User: The target is the pyocin activator protein PrtN from Gammaproteobacteria, and the binder is an antibody Fv. How does the starting design sit on it?

Target: MAAPGTAGGGGFGTFWMLFGQFGATLTVEQLRDAFFPSSTMKTMANKHSAGLLPPRVGEVYDTRDVADWWDEQRKARAS

Starting design: VH: EVQLVESGAEVKKPGSSVKVSCKASGGSTKHIVISWVRQAPGQGLEWMGRIDIDDGLTRYAQKFQGRVTITADESTSTAYMELSSLRSEDTAVYYCARDEIINGKIVMAYWGQGTTVTVSS VL: QSALTQPASVSGSLGQSVTISCTGTSSDVRGLEFVSWYQQHPGKAPNLMIYDTNRASGVSNRFSGSKSGNTASLTISGLQAEDEADYYCSSIGEGGAIVFGGGTKLTVL

In silico complex, binder last:
């Protein structure tokens, strides 16, 4: 368990957990498996068209963008 | 048939908050995506944001980021829009709309009847 | 996100045709790739009429959408009194945001 930007000398957080599992990028299939395991690939395409997923670079997602997006979604829900 | 029913009219004082509800019925019960749009008297339409009722994912218009909170109750197929720190300029009709994806593009296909919010200074 | 410019008002006589324009204010023509049109009668919610160049379900074939360059157009032929309303174009911006034009009041003479 880690919080973003905390811990002396470096932080554990969403980015480092995702980077450790997926590296620098995620495919849409990896994004689905990580965050939306019940969703079909059609549902993932619809979420993308609705602007509800993180920004995409070509055919992949930058792991930093995924982490920022997820943290922002969690913060919005906590309100 | 798809129907969206919004909560009743509200009169609010400046500095307070308002929370408008939008209950969706009919149509597909999966991936109900709701947008919120407002219209001040004599003015045009202004998109505020959207939510997927099933998983609570949101997207906000930048103008409203920080003041608007859109939430949902999946069990009742209801979306909520709360606007805080109200000012007289927030006097408007607030519509919900059910978004649909057509040919990979999002459109506001079905609309609620609108909720009038009056902010009296 | 690109601003969308519409004329404030247009008018036409019964039975004639009228065209309402929607022009992106950015030099980037991509702002008009997917324009939708909504009709709004006084005191009522907007109603989807056109998405891109296709009519929404149940919309009369008197309504058509087109685009050329940085301008999208809504054309209403065989004008009827019930067509008197406000008309809004909208565009899909980055990340699925929605931008509306300022609206056009159509008067049927």
């Amino acid at each position: 368990m880690a919080a973003p930007g905390t811990a002396g000398g470096g932080g554990f957080g969403t980015f480092w957990m995702l980077f450790g599992q997926f590296g620098a990028t995620l495919t849409v299939e990896q994004l689905r498996d990580a965050f939306f395991p019940s969703s079909t690939m059609k549902t993932m395409a619809n979420k993308h068209s609705a602007g509800l997923l993180p920004p995409r670079v070509g055919e992949v997602y930058d792991t930093r963008d995924v982490a920022d997006w997820w943290d922002e979604q969690r913060k919005a829900r906590a309100s | 048939e798809v129907q969206l029913v919004e909560s009743g009219a509200e009169v609010k004082k400046p500095g307070s908050s308002v929370k408008v509800s939008c209950k969706a019925s009919g149509g597909s019960t999966k991936h109900i995506v709701i947008s919120w749009v407002r219209q001040a008297p004599g003015q045009g339409l202004e998109w505020m944001g959207r939510i997927d009722i099933d998983d609570g994912l949101t997207r906000y218009a930048q103008k409203f980021q920080g003041r608007v909170t859109i939430t949902a109750d999946e069990s009742t197929s209801t979306a909520y829009m709360e606007l805080s720190s109200l000012r007289s300029e927030d006097t408007a009709v607030y519509y919900c709309a059910r978004d649909e994806i057509i040919n990979g593009k999002i459109v506001m296909a079905y609309w609620g009847q609108g909720t009038t919010v009056t902010v009296s200074s | 996100q690109s601003a969308l410019t519409q004329p404030a008002s247009v008018s036409g006589s019964l039975g004639q045709s009228v065209t309402i324009s929607c022009t992106g204010t950015s030099s980037d023509v991509r702002g008009l790739e997917f324009v939708s049109w909504y009709q709004q009668h006084p005191g009522k919610a907007p109603n989807l009429m056109i998405y891109d160049t296709n009519r929404a379900s149940g919309v009369s074939n008197r309504f058509s959408g087109s685009k050329s360059g940085n301008t999208a157009s809504l054309t209403i032929s065989g004008l009827q009194a019930e067509d008197e309303a406000d008309y809004y174009c909208s565009s899909i911006g980055e990340g699925g945001a929605i931008v509306f034009g300022g609206g056009t009041k159509l008067t049927v003479l």

Expert: It sits mainly through its heavy chain, with numbering sequential along each chain. In CDR-H2, R50 hydrogen-bonds to the backbone of target A50, D52 and D55 form salt bridges with target K47, L57 rests against target F36, L52, W69 and Q73, and the T58 backbone hydrogen-bonds to target Q73. In CDR-H3, I101, G104 and I106 cover target N46, S49 and A50. In CDR-H1, H31 meets target T43. All structures and binding outcomes here are computed, not measured.

User: Call the best design so far the parent. Is the mutant with heavy L57->A and R59->H worse at binding than the parent?

Expert: Yes, it is predicted to be far worse. Heavy R59 only grazes target G51 and L52 in the parent, while heavy L57 fills a largely hydrophobic patch. The mutant has no reliable pose. Alanine may leave that patch uncovered, though the two mutations cannot be separated.

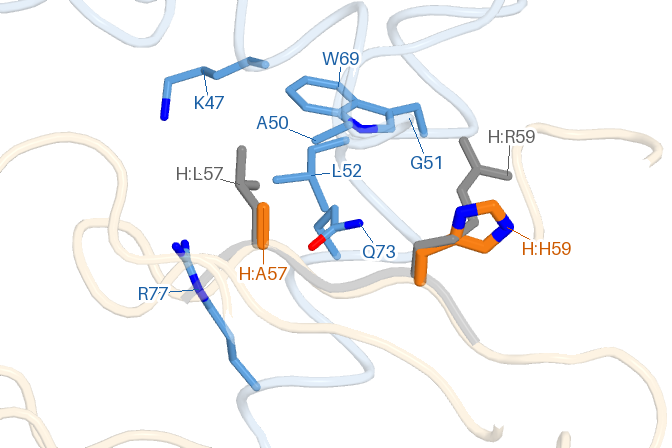
Heavy L57->A and R59->H on the parent's pose, with old side chains gray, new ones orange and target residues, including G51, L52 and W69, blue. These views use one predicted model apiece and draw its polar contacts as dashes; a bond that most other predictions lack is treated as absent in the text.

User: Evaluate heavy R50->Y with D55->E: better binder, worse binder, or equivalent?

Expert: A far worse predicted binder, with no dependable placement. Tyrosine probably cannot reproduce the hydrogen bond from heavy R50 to the target A50 backbone. Glutamate keeps the charge that heavy D55 offers target K47, and its own effect is unclear here.

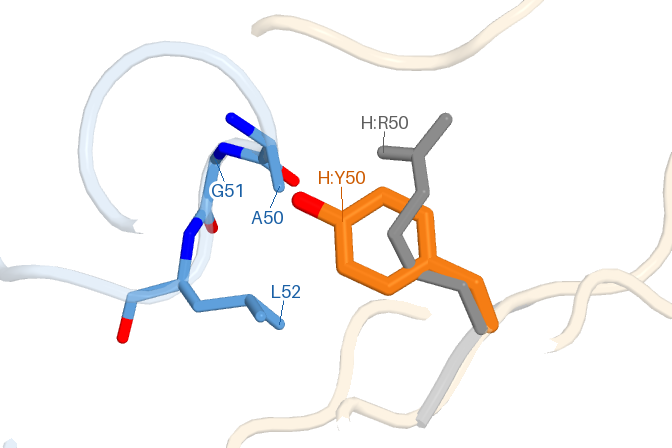
Heavy R50->Y on the parent's pose, beside target A50, G51 and L52.

User: Would heavy D52->Y with G104->Y be a gain or a loss?

Expert: A large predicted loss. Replacing heavy D52 removes a charge paired with target K47, and a ring at heavy 104 may crowd the backbone's approach to target S49. Both are inferences, since the pose is uncertain.

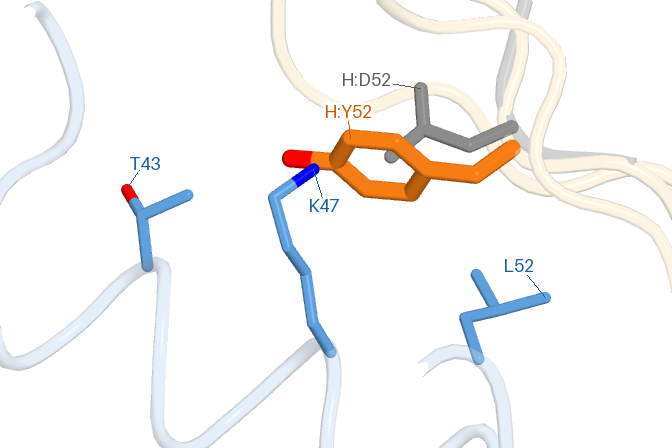
Heavy D52->Y on the parent's pose, near target T43, K47 and L52.

User: Is the version with heavy D55->E and L57->D a better binder than the parent?

Expert: No, it is modelled as much poorer, without a trustworthy pose. The acid facing target K47 grows longer, and the leucine against target F36, L52 and W69 becomes charged. Burying a carboxylate there is plausibly costly.

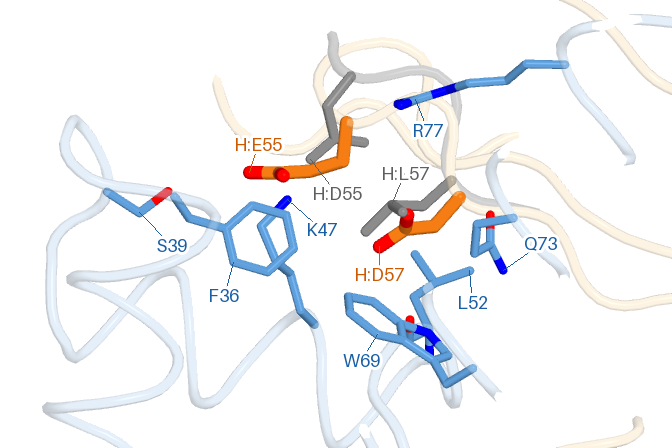
Heavy D55->E and L57->D on the parent's pose, near target F36, K47, L52 and W69.

User: Where does light G96->A land relative to the parent?

Expert: Above it in the predictions, so it becomes the parent. This CDR-L3 glycine only brushes target S49 and G51, whereas alanine settles against target A50. The added methyl probably fills a small gap.

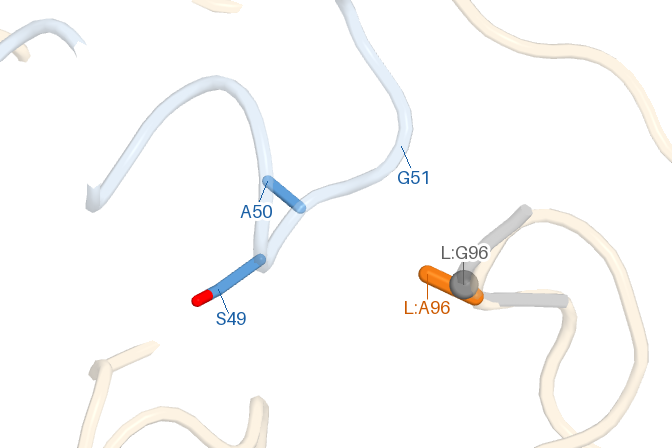
Light G96->A beside target S49, A50 and G51.

User: Classify heavy R59->F with I101->M as affinity-enhancing, affinity-reducing, or neutral.

Expert: Strongly affinity-reducing, as computed. In the current parent, heavy R59 hydrogen-bonds to the target G51 backbone, and heavy I101 lies against target N46 and S49. A phenylalanine side chain cannot donate that bond, and flexible methionine may fit less snugly, but no reliable pose confirms either idea.

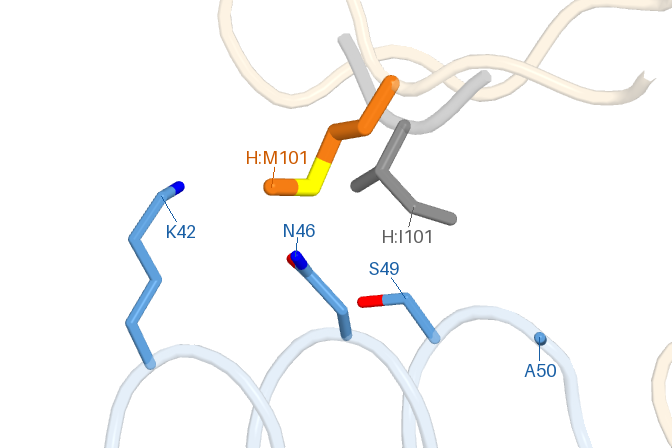
Heavy I101->M on the parent's pose, near target K42, N46 and S49.

User: Is the mutant with heavy H31->N and G104->A worse than the parent?

Expert: No, it is predicted to be better, and both mutations carry forward. Heavy N31 touches target T43 more faintly than histidine does, heavy A104 keeps the backbone hydrogen bond to target S49, and heavy L57 loses a contact with target K47. These contacts do not explain the gain.

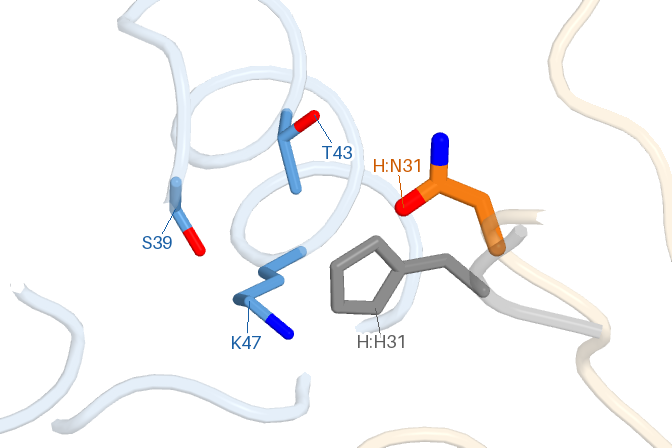
Heavy H31->N near target S39, T43 and K47.

User: Evaluate heavy R59->N: better, worse, or equivalent?

Expert: Worse, by prediction. Asparagine still touches target G51 but loses arginine's hydrogen bond to its backbone, probably for lack of reach.

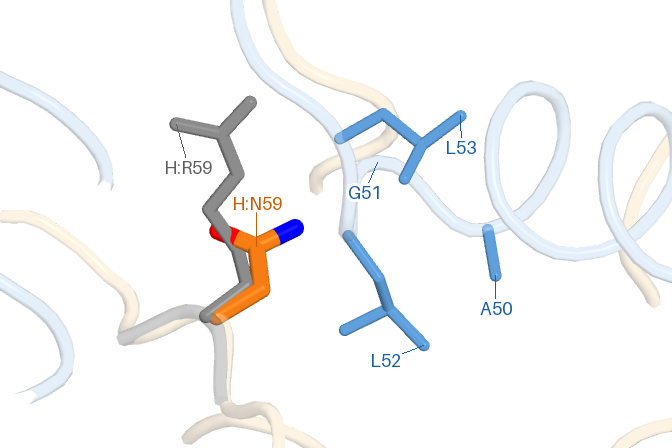
Heavy R59->N beside target G51, L52 and L53.

User: Would heavy I106->L be a gain or a loss?

Expert: A large computed loss. Both side chains rest on target A50, so the contacts offer no explanation. Isoleucine's branch near the backbone may help shape CDR-H3.

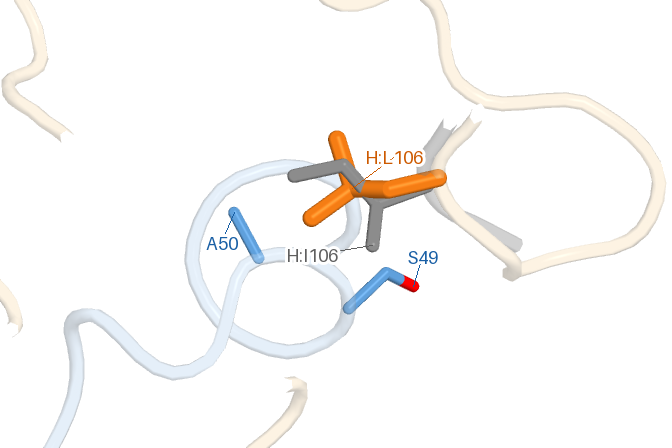
Heavy I106->L beside target S49 and A50.

User: Is the light G95->P version a better binder than the parent?

Expert: No, they are predicted to be on par, and the parent stays. Glycine skims target A50 and G51, and proline skims only G51, suggesting that this CDR-L3 position contributes little.

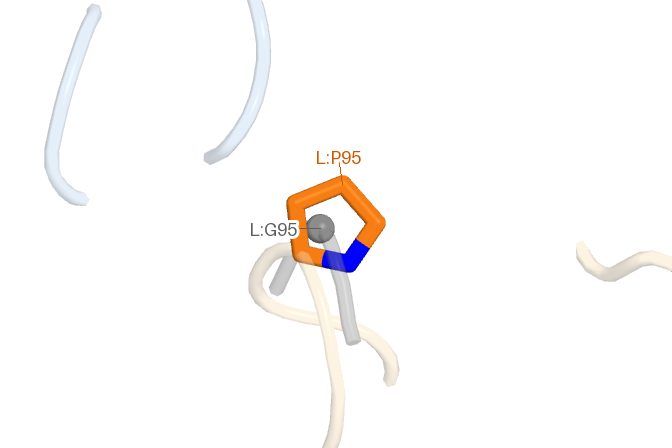
Light G95->P, with no target residue close enough to be drawn.

User: Where does heavy L57->V with I101->L land?

Expert: Far below the parent in predicted binding. The shorter valine keeps target F36, L52 and Q73 but no longer reaches W69. Heavy L101 still meets target N46 and S49, and heavy D55 gains contact with target F36. Losing the tryptophan contact may matter, as may the altered branching at heavy 101.

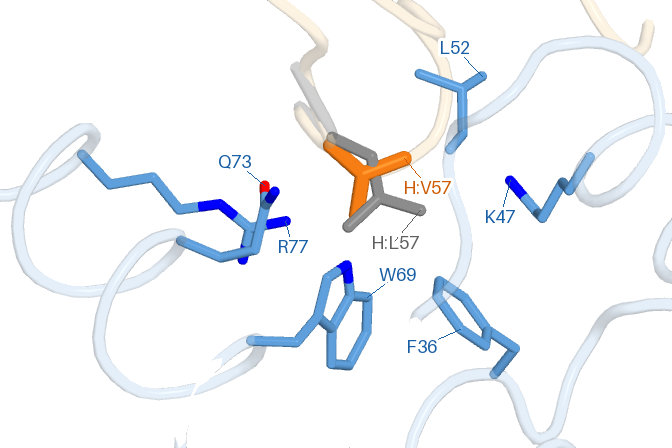
Heavy L57->V near target F36, L52, W69 and Q73.

User: Classify heavy R50->S with I101->L: affinity-enhancing, affinity-reducing, or neutral?

Expert: Sharply affinity-reducing in the model, and the pose shifts. Serine touches target L52 but loses arginine's hydrogen bond and packing with target A50. Heavy L101 leaves target S49 and only grazes K42 and N46. Heavy I106 and light A96 also leave target A50, and heavy L57 leaves target W69. New contacts from heavy V33 and R59 to target L52, and from heavy R59 to the target L53 backbone, apparently cannot compensate.

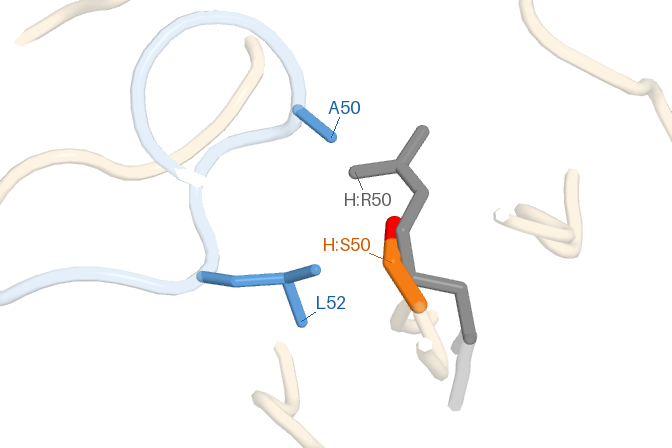
Heavy R50->S beside target A50 and L52.

User: Is the mutant with heavy L57->D and I101->G worse than the parent?

Expert: Yes, it is expected to be far worse, and its placement is unresolved. Aspartate would bring charge to the hydrophobic patch around target W69, while glycine removes the side chain covering target N46 and S49. Either could hurt.

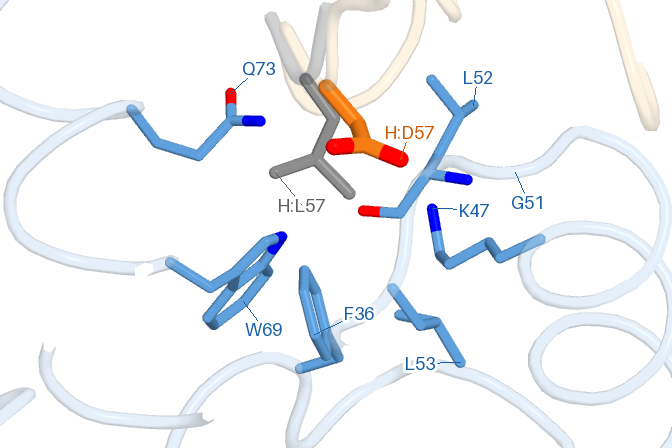
Heavy L57->D on the parent's pose, near target F36, L52 and W69.

User: Evaluate heavy N31->Q: better, worse, or equivalent?

Expert: Equivalent, as modelled, so the parent stays. Asparagine hardly reaches target T43, while glutamine lies against it and hydrogen-bonds to its backbone and to target N46. The cost of ordering and desolvating a longer polar side chain may cancel those bonds.

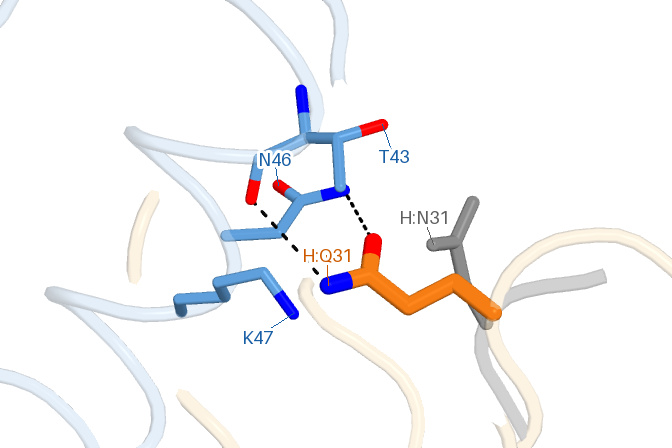
Heavy N31->Q near target T43, N46 and K47.

User: Would heavy R50->F with L57->W be a gain or a loss?

Expert: A large predicted loss. Phenylalanine cannot supply the hydrogen bond that heavy R50 makes to the target A50 backbone, and tryptophan may be too bulky for the space heavy L57 fills among target F36, L52, W69 and Q73. The mutant cannot be placed with any certainty, so neither mutation can be singled out.

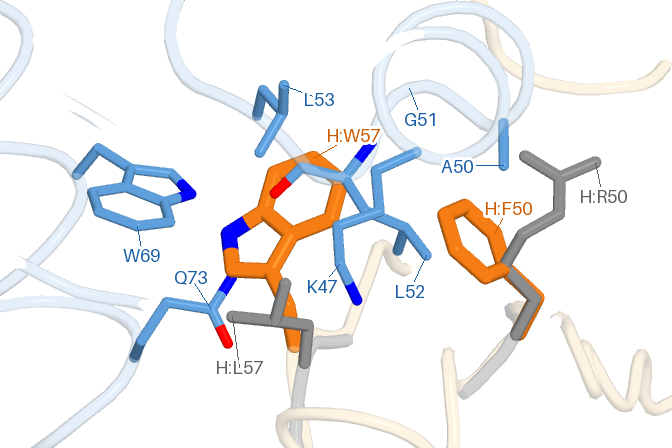
Heavy R50->F and L57->W on the parent's pose, near target A50, L52, W69 and Q73.

User: Is the version with heavy N31->D and D55->E a better binder than the parent?

Expert: Yes, it is the better predicted binder, and both mutations are kept. Heavy D31 turns a faint contact with target T43 into a hydrogen bond. Heavy E55 gives up the salt bridge to target K47, leans on target F36 and keeps its backbone hydrogen bond to target R77. Heavy D54 now pairs with target K47, and heavy D52 adds contact with target L52. Neither mutation can be credited alone, but the result suggests that the earlier losses involving heavy D55->E owe more to its partners.

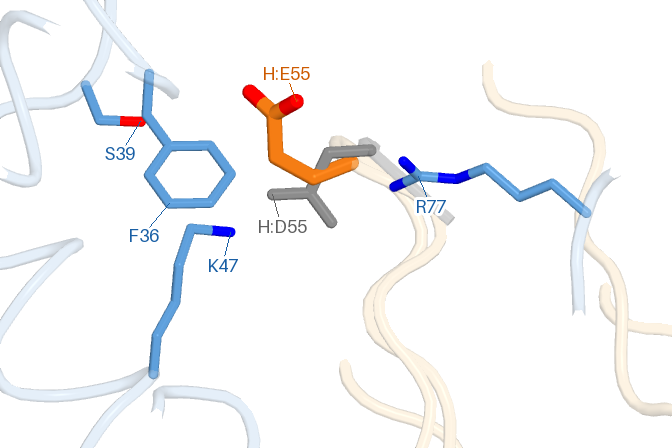
Heavy D55->E near target F36, S39, K47 and R77.

User: Which design is best overall?

Expert: The one carrying heavy H31->D, D55->E and G104->A with light G96->A. It is predicted to bind far better than the start, with a confidently modelled interface.

Final design: VH: EVQLVESGAEVKKPGSSVKVSCKASGGSTKDIVISWVRQAPGQGLEWMGRIDIDEGLTRYAQKFQGRVTITADESTSTAYMELSSLRSEDTAVYYCARDEIINAKIVMAYWGQGTTVTVSS VL: QSALTQPASVSGSLGQSVTISCTGTSSDVRGLEFVSWYQQHPGKAPNLMIYDTNRASGVSNRFSGSKSGNTASLTISGLQAEDEADYYCSSIGEGAAIVFGGGTKLTVL

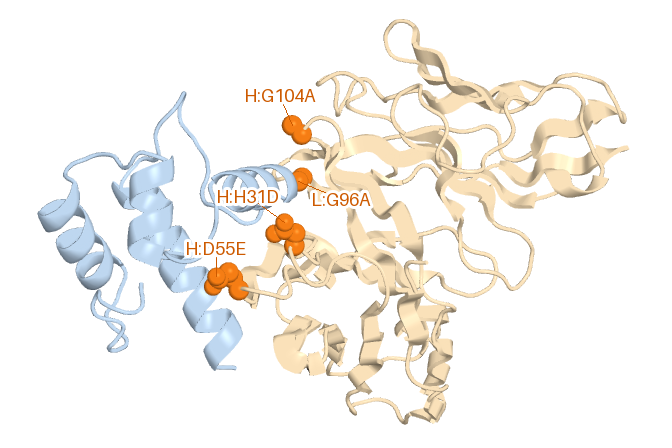
The whole final complex, with the target pale blue, the binder pale orange and side chains that differ from the start as orange spheres.

User: What does this target want from a binder?

Expert: The predictions favor an interface carried by CDR-H2: arginines at heavy 50 and 59 to reach the backbone of target A50 and G51, leucine at heavy 57 against target F36, L52 and W69, and acids at heavy 52 and 54 around target K47. They favor isoleucines at heavy 101 and 106 over target N46, S49 and A50, with a small alanine at light 96 alongside. Heavy D31, E55 and A104 suit the model too, though each is supported only as part of a pair.

They disfavor shortening heavy R59 to asparagine and even the conservative heavy I106->L. Every mutant replacing heavy R50, D52, L57 or I101 also fares far worse, always with a second mutation present, so those residues look best left alone. Extra hydrogen bonds at the rim do not by themselves ensure better predicted binding.